# Mutational analysis of a minibinder against an SDR family oxidoreductase

The target is an NAD(P)-dependent oxidoreductase of the short-chain dehydrogenase/reductase (SDR) family from Actinomycetes, or possibly one domain of it.

Target sequence: MAHYQPTDGIVVVTGGASGIGLALAQRFAADGARVVLADLDGARAARAAYALGEGHGGIGLDVTDEEAVARAVSRIEDELGPIGMWCSNAGVATPPGLGTDADWELAWGVHVLAHLYAARTVLPRMVERGRGHFLVTASAAGLLTELDVAAYAVSKHGAVALAEWLAIRYGGTGVTFSCLCPQGVRTPLLDGAPADSATLAAAPLLEPSQVADCVVEAIDEGRFLILPHPEVAQYSLNRVTDPDRWLGGMRKLYQRLHP

The binding site comprises two helices and the strand between them. The binder has 93 residues and is mostly helical, with a short C-terminal strand.

Starting binder sequence: RRIDFEYFRDKENRKKNPKEIAKIIKRLLESGDLDNDELSEIFKILIEDDDLYAAVVDEYFDEDFDDEEIDDKFQELFEIVQEAYKGFYFIPR

In silico complex, binder last:
């Protein structure tokens, strides 16, 4: 069955200039992959690619611009070779609370539509070849409702649902899928979280490199759901099996954190 | 143009004449004639050389920027080049 094959095609990482994306790119490059880092900040992506060593690329890419994504995929495949792994990892923070319409549009675009746009152009190519791996970076917030930011919680649930749908729908094609659902990780994205977001710090913060190691292990083992904080699995089970008790417990937690 | 690239590659030339080199780089970037390998090499040199990086940004925008502004302006330059060359992708050699 498929396993971690970092040298079998180009590895593209969106949101690759910082945080988990950068750690993924660093790990894949260390394992011999040729990596293209894509980021809205193209200059930072270029710097990060240079730091990885020879043969890596950096591009400016707005993942919410479907035409730009399609052009990037075509360009990479025409000039460098087949994409063997697409890591759909870009993320954004929005202000706490219910959020404005603009907050929701941004969160939905980056956390859901970006994965869809990549899938529309990348997956037909991988299916034709009969191989490839598509990673969606979601969040524990997509399995357990994040308490401070509605748009983030809802859009990350959408990310998980889309990843699952793709994994089911493309079963048997030779293309494999994974969905990364981290809790607190030391990243610039976390720096944008509310100062009193103890929910994000409910477990010890992981380093991005630790998350990257979990991803490689999970892909090699053929696991779809990647939980760097393994306790998230039990919390998800509690939510599903006794939702009223779970809601009550989460409500008490929120009230304790916001006296 | 080949002579200009050999001149850029020499770290001693970059140290002695960063403003002169910045003017040459500006003209090359504005020419619209560079291929992706040439563009990638220019940006690789800029990433390697903090003084030239700053000098090119100042020259391109015809303004002296402080250390806090330089990275934002470099990102802006990158975007301008990416649009002008219809999707420049940094892939050095």
């Amino acid at each position: 069955m498929a396993h971690y094959q970092p040298t079998d095609g180009i590895v593209v990482v969106t949101g690759g200039a910082s945080g988990i994306g950068l750690a993924l790119a660093q790990r894949f490059a260390a394992d011999g992959a040729r990596v293209v880092l894509a980021d809205l900040d193209g200059a930072r992506a270029a710097r990060a690619a240079y730091a990885l060593g020879e043969g890596h690329g950096g591009i400016g890419l707005d993942v919410t611009d479907e035409e730009a994504v399609a052009r990037a995929v075509s360009r990479i495949e025409d000039e460098l070779g087949p994409i063997g792994m697409w890591c759909s990892n870009a993320g954004v923070a929005t202000p706490p609370g219910l959020g404005t319409d603009a907050d929701w549009e941004l969160a939905w675009g980056v956390h859901v539509l970006a994965h869809l746009y990549a899938a529309r152009t990348v997956l037909p190519r991988m299916v034709e070849r009969g191989r490839g791996h598509f990673l969606v970076t979601a969040s524990a917030a997509g399995l357990l409702t994040e308490l401070d930011v509605a748009a983030y919680a809802v859009s990350k649930h959408g990310a998980v649902a889309l990843a699952e749908w793709l994994a089911i729908r493309y079963g048997g094609t030779g293309v494999t899928f994974s969905c990364l659902c981290p809790q607190g990780v030391r990243t610039p994205l976390l720096d944008g979280a509310p100062a009193d977001s103890a929910t994000l710090a409910a477990a010890p913060l992981l380093e991005p490199s630790q998350v990257a190691d979990c991803v490689v292990e999970a892909i090699d083992e053929g696991r779809f759901l990647i939980l760097p904080h393994p306790e998230v699995a039990q919390y998800s089970l509690n939510r599903v099996t006794d939702p009223d008790r779970w809601l009550g417990g989460m409500r008490k937690l929120y009230q304790r954190l916001h006296p | 143009r080949r002579i200009d690239f050999e001149y850029f590659r020499d770290k001693e030339n970059r140290k002695k004449n960063p403003k002169e080199i910045a003017k040459i780089i500006k003209r090359l970037l504005e020419s619209g004639d560079l291929d992706n390998d040439e563009l990638s090499e220019i940006f690789k040199i800029l990433i390697e050389d903090d003084d030239l990086y700053a000098a090119v940004v100042d020259e391109y925008f015809d303004e002296d920027f402080d250390d806090e502004e330089i990275d934002d302006k470099f990102q802006e330059l990158f975007e301008i080049v990416q649009e002008a060359y219809k999707g420049f992708y940094f892939i050095p050699r």

All structures and outcomes here are computational predictions, and none has been tested experimentally. Each mutant is built from and compared with the incumbent, the best design so far. Target residues are labelled as such; all others belong to the binder.

## 1. F78M+F90D

As long as F78M+F90D is included, the binder is predicted to fall far short of the incumbent. F78 originally covers target G42, A43 and A46, while F90 touches target A46 and pairs its backbone with target G58. The mutant cannot be placed reliably. Losing both rings and bringing a charge to this nonpolar patch probably explains the decline, although the two effects cannot be separated.

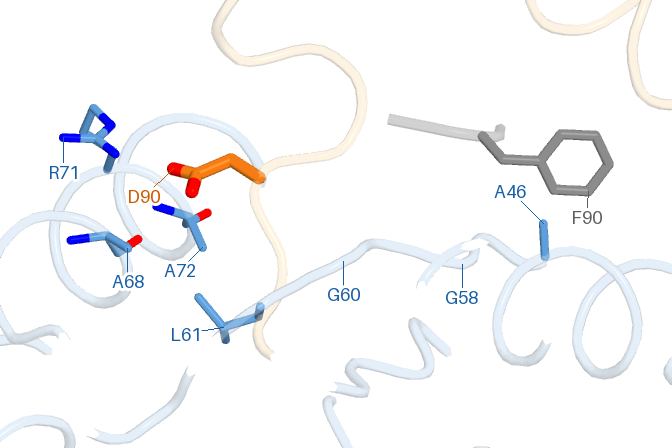
F90D overlaid on the earlier pose near target A46 and G58, with the old side chain gray, the new one orange and target residues blue. Each close-up shows one of several predicted models, with close polar atoms joined by dashes; a bond that most other predictions lack is treated as absent in the text.

## 2. I47D+Q82T

Should I47D+Q82T be made, recognition of the target is expected to deteriorate sharply. In the incumbent, I47 rests against target A46, R47 and Y50, and Q82 hydrogen-bonds to the backbone of target G60. No dependable pose emerges for the mutant. Aspartate is plausibly costly to bury, and threonine may be too short to reach that backbone.

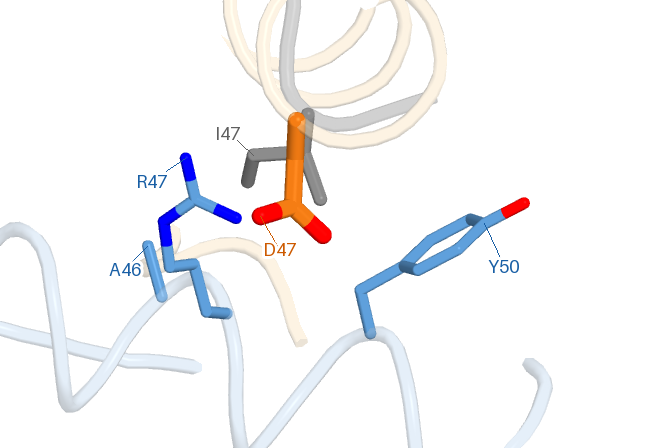
I47D overlaid on the earlier pose, with target A46, R47 and Y50.

## 3. N36W+G87A

The predicted effect of N36W+G87A on binding, judged against the incumbent, is a large reduction. N36 and the G87 backbone both start out hydrogen-bonded to target R75, whereas the mutant's placement is uncertain. Tryptophan may crowd the site, or alanine may restrict the loop's conformation.

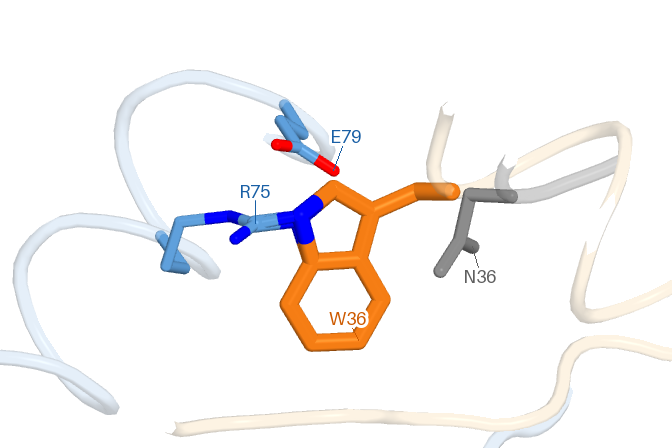
N36W with target R75 and E79.

## 4. L46M+P92N

Swapped into the incumbent, L46M+P92N greatly boosts predicted binding, and both mutations are carried forward. Position 46 makes no persistent target contact before or after. P92 only grazes target H56, but N92 lies against target Y50, hydrogen-bonds to the backbones of target Y50 and G53, and pairs its own backbone with target G55 and H56.

Unlike proline, asparagine has a backbone NH and a polar side chain, so extended strand pairing is the likely explanation, though L46M may contribute. Elsewhere, Y89 trades target A72 for target E79 and L80, and N36 loses its bond to target R75.

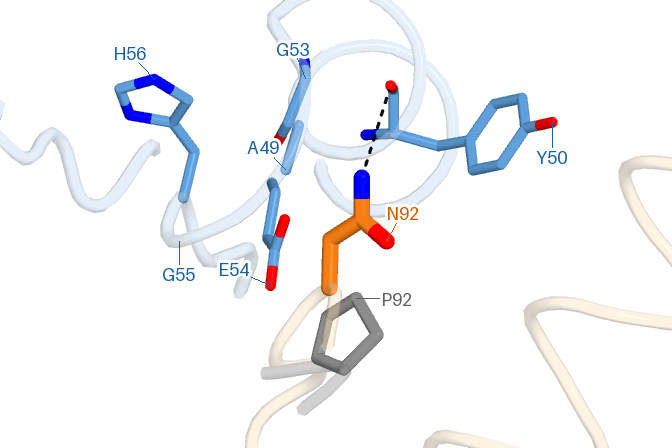
P92N with target Y50, G53, G55 and H56.

## 5. I47L+F90V

With I47L+F90V included, the binder is expected to underperform the incumbent by a wide margin. L47 keeps target R47 and Y50 but loses target A46. V90 retains the strand pairing and its contact with target A46, yet gives up the ring's packing against target A49, Y50 and G58. Hydrophobicity alone appears insufficient without the appropriate size and shape.

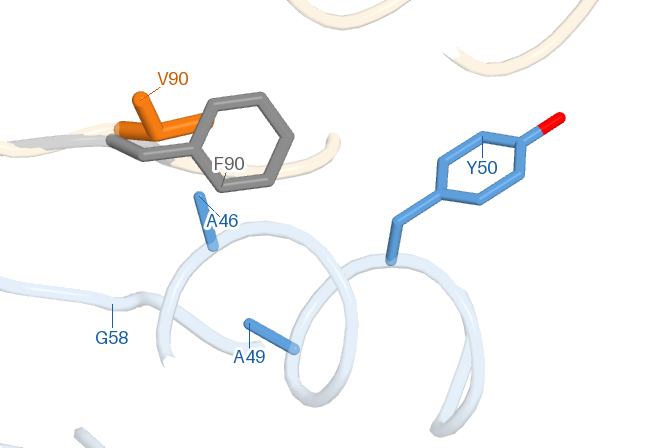
F90V with target A46, A49, Y50 and G58.

## 6. E48L+I91Q

Should E48L+I91Q be introduced, modelled recognition deteriorates greatly. E48 both leans on and hydrogen-bonds to target Y50, whereas L48 scarcely reaches it. The nonpolar contact between I91 and target L80 gives way to glancing contacts from Q91. Either loss could account for the result.

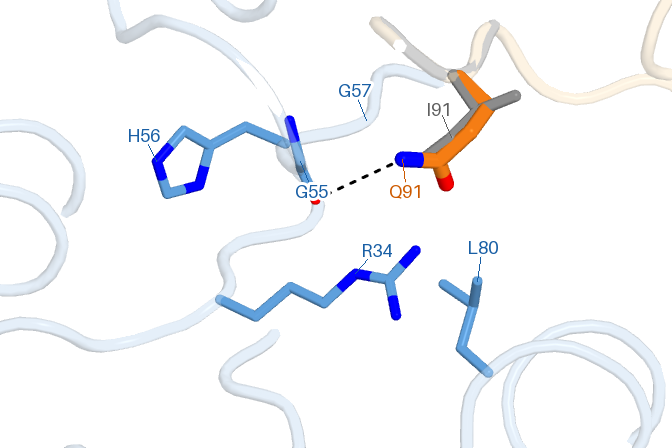
I91Q with target R34, H56, G57 and L80.

## 7. N36D+Q75E

The computed effect of N36D+Q75E on binding is a reduction relative to the incumbent. D36 turns a marginal contact with target R75 into a salt bridge but lies near the acidic target E79. E75 loses the glutamine's hydrogen bonds to the backbones of target G42 and A43 and sits beside target D41. Repulsion and lost hydrogen bonds seem to outweigh the new bridge.

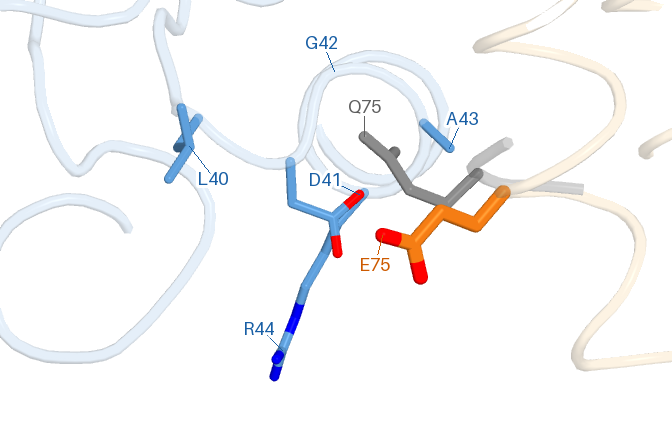
Q75E with target D41, G42 and A43.

## 8. Y53F+F78L+Y89L+F90Y

Placed in the incumbent, Y53F+F78L+Y89L+F90Y leaves predicted binding about the same and is not retained. F53 lacks the hydroxyl that bonds to target R47, and L78 keeps target G42 but loses target A43 and A46. L89 gives up a hydrogen bond to target E79 while adding nonpolar contacts with target V36 and I76. Y90 preserves most of the phenylalanine's contacts. Gains and losses may cancel.

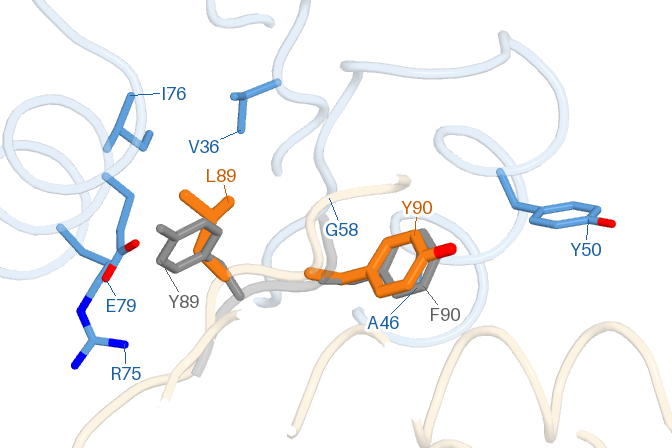
Y89L and F90Y with target V36, A46, Y50, G58, I76 and E79.

## 9. Y53W+F74D

As long as Y53W+F74D is present, the binder is predicted to track the incumbent closely, so the incumbent stays. W53 exchanges a hydrogen bond to target R47 for packing against target A43 and R47, the residues that F74 previously covers. D74 instead forms a salt bridge with target R47. The two positions appear to swap polar and packing roles.

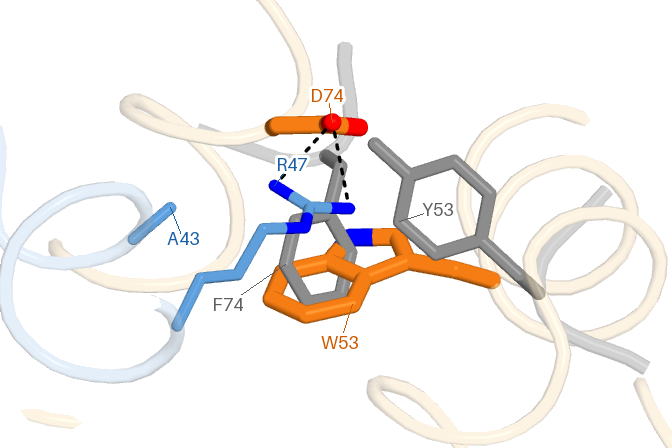
Y53W and F74D with target A43 and R47.

## 10. K86D+Y89L

Should K86D+Y89L be made, recognition is predicted to improve, and this mutant becomes the incumbent. K86 merely brushes target R75, whereas D86 bonds to it through the backbone and forms a salt bridge with target R71. The Y85 backbone also engages target R75. L89 again forgoes the tyrosine's hydrogen bond and nestles among target V36, I59, R75, I76, E79 and L80.

An acid plausibly suits these arginines better than lysine does, and leucine suits the largely aliphatic groove. Neither mutation is tested alone, and Y89L also occurs in the neutral mutant 8.

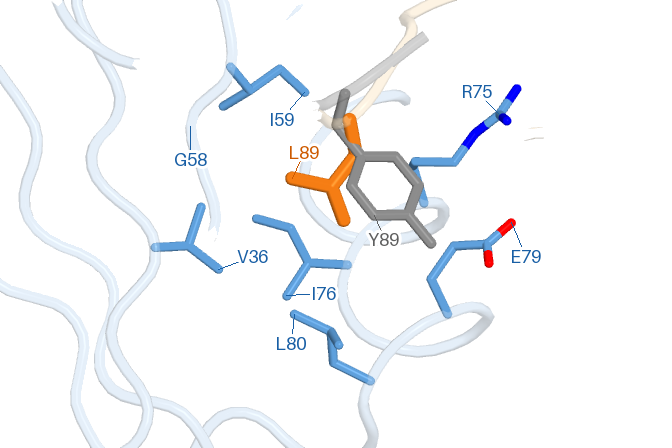
Y89L with target V36, I59, R75, I76, E79 and L80.

## 11. D33E+L52A

Judged against the incumbent, the effect of D33E+L52A on predicted binding is neutral, and neither mutation is kept. Both positions, one in a loop and one in a helix, lack sustained target contact before and after, consistent with this result.

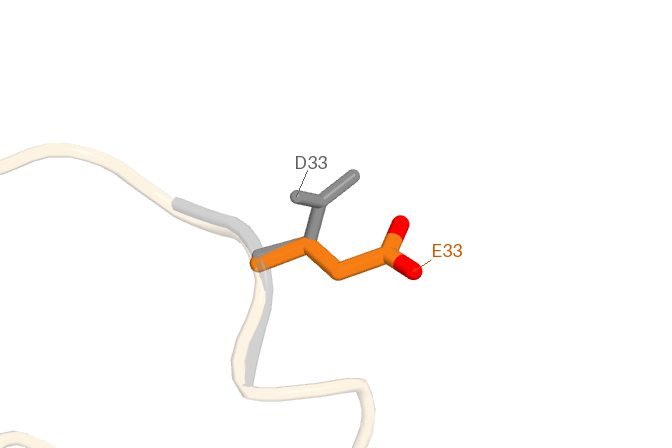
D33E, with no target residue close enough to draw.

## 12. D4E+Y53R

Swapped into the incumbent, D4E+Y53R severely impairs modelled binding. Position 4 stays off the interface. R53 still touches target R47 but replaces a hydrogen bond with a like-charge pairing. Meanwhile, D71 gains a salt bridge to target R47, and D86 loses its bridge to target R71. Repulsion is a possible cause, but this mutant does not isolate it.

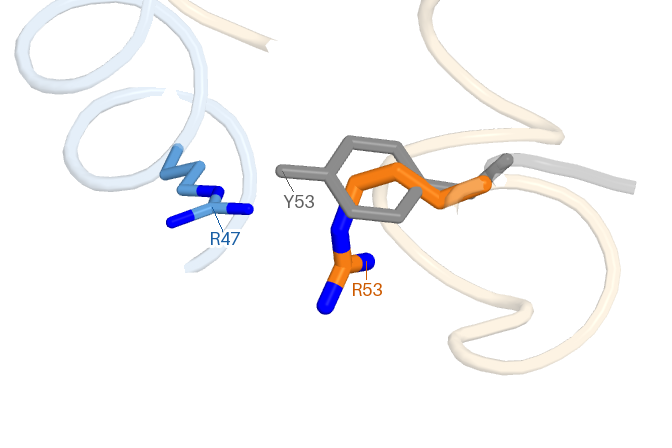
Y53R with target R47.

## 13. Q75L+Q82A+D86Y+G87E

With Q75L+Q82A+D86Y+G87E included, the binder is expected to underperform the incumbent. L75 still packs against target D41 and A43 but lacks the amide that bonds to the target backbone, and A82 no longer reaches target G60. E87 takes over the salt bridge to target R71 that Y86 cannot make. The lost glutamine hydrogen bonds are a likely cause, perhaps along with the lost bond from the Y85 backbone to target R75.

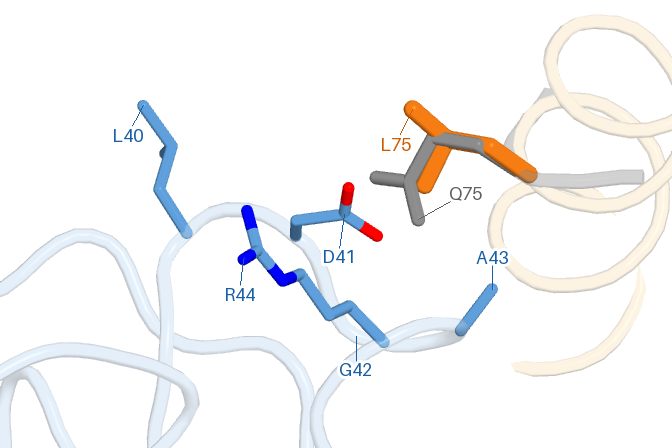
Q75L with target D41, G42 and A43.

## 14. F8M+Y53R+K73Q+E79R

Should F8M+Y53R+K73Q+E79R be made, computed recognition improves, and all four mutations are carried forward. Positions 8 and 73 make no lasting target contact in either form, and binder position 79 loses a faint contact with target L40. R53 again replaces the hydrogen bond to target R47 with a nearby like charge, but now does not pack against it, while F74 does. L89 loses target V36.

As in mutant 12, D71 gains its salt bridge and D86 loses its own, so the contacts do not clearly explain the opposite outcomes. The accompanying mutations may act through the binder's fold or charge distribution.

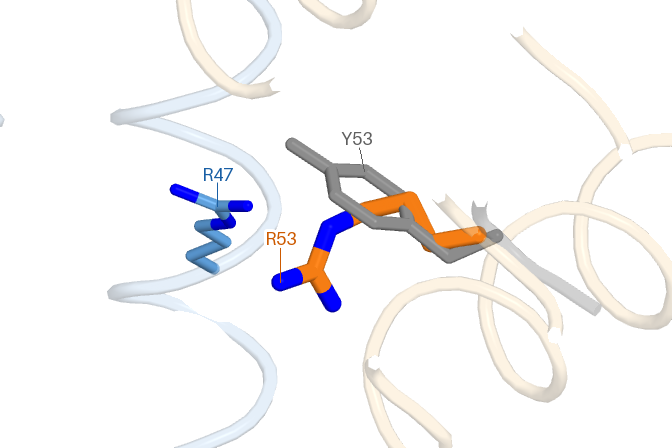
Y53R beside target R47.

## Final design and interface requirements

Mutant 14 is the best design overall and is predicted to bind far better than the start. It carries F8M+L46M+Y53R+K73Q+E79R+K86D+Y89L+P92N.

Final binder sequence: RRIDFEYMRDKENRKKNPKEIAKIIKRLLESGDLDNDELSEIFKIMIEDDDLRAAVVDEYFDEDFDDEEIDDQFQELFRIVQEAYDGFLFINR

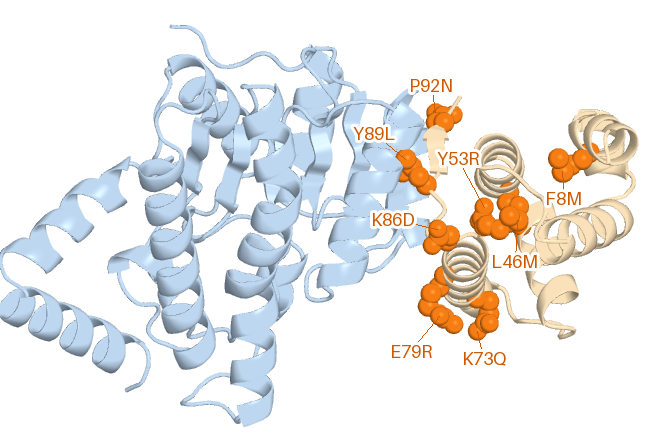
The final complex, with the target pale blue, the binder pale orange and side chains that differ from the start as orange spheres.

The predictions favor a binder strand that pairs with target G55, H56 and G58, with an aromatic ring at 90, an aliphatic side chain at 91 and asparagine rather than proline at 92. In the preceding loop, they favor leucine at 89 together with aspartate at 86, and backbone groups free to engage target R75.

On the binder's helices, the preferred arrangement has nonpolar I47 and F78 around target A46, E48 bonding to target Y50, and glutamines at 75 and 82 reaching the target backbone. Positions 53 and 74 accept varied chemistry, although arginine at 53 fares very differently depending on context. Because all mutations come in groups, individual preferences remain inferences, but the predictions argue against acids at 47 and 90, a small side chain at 90, and negative charge beside target D41.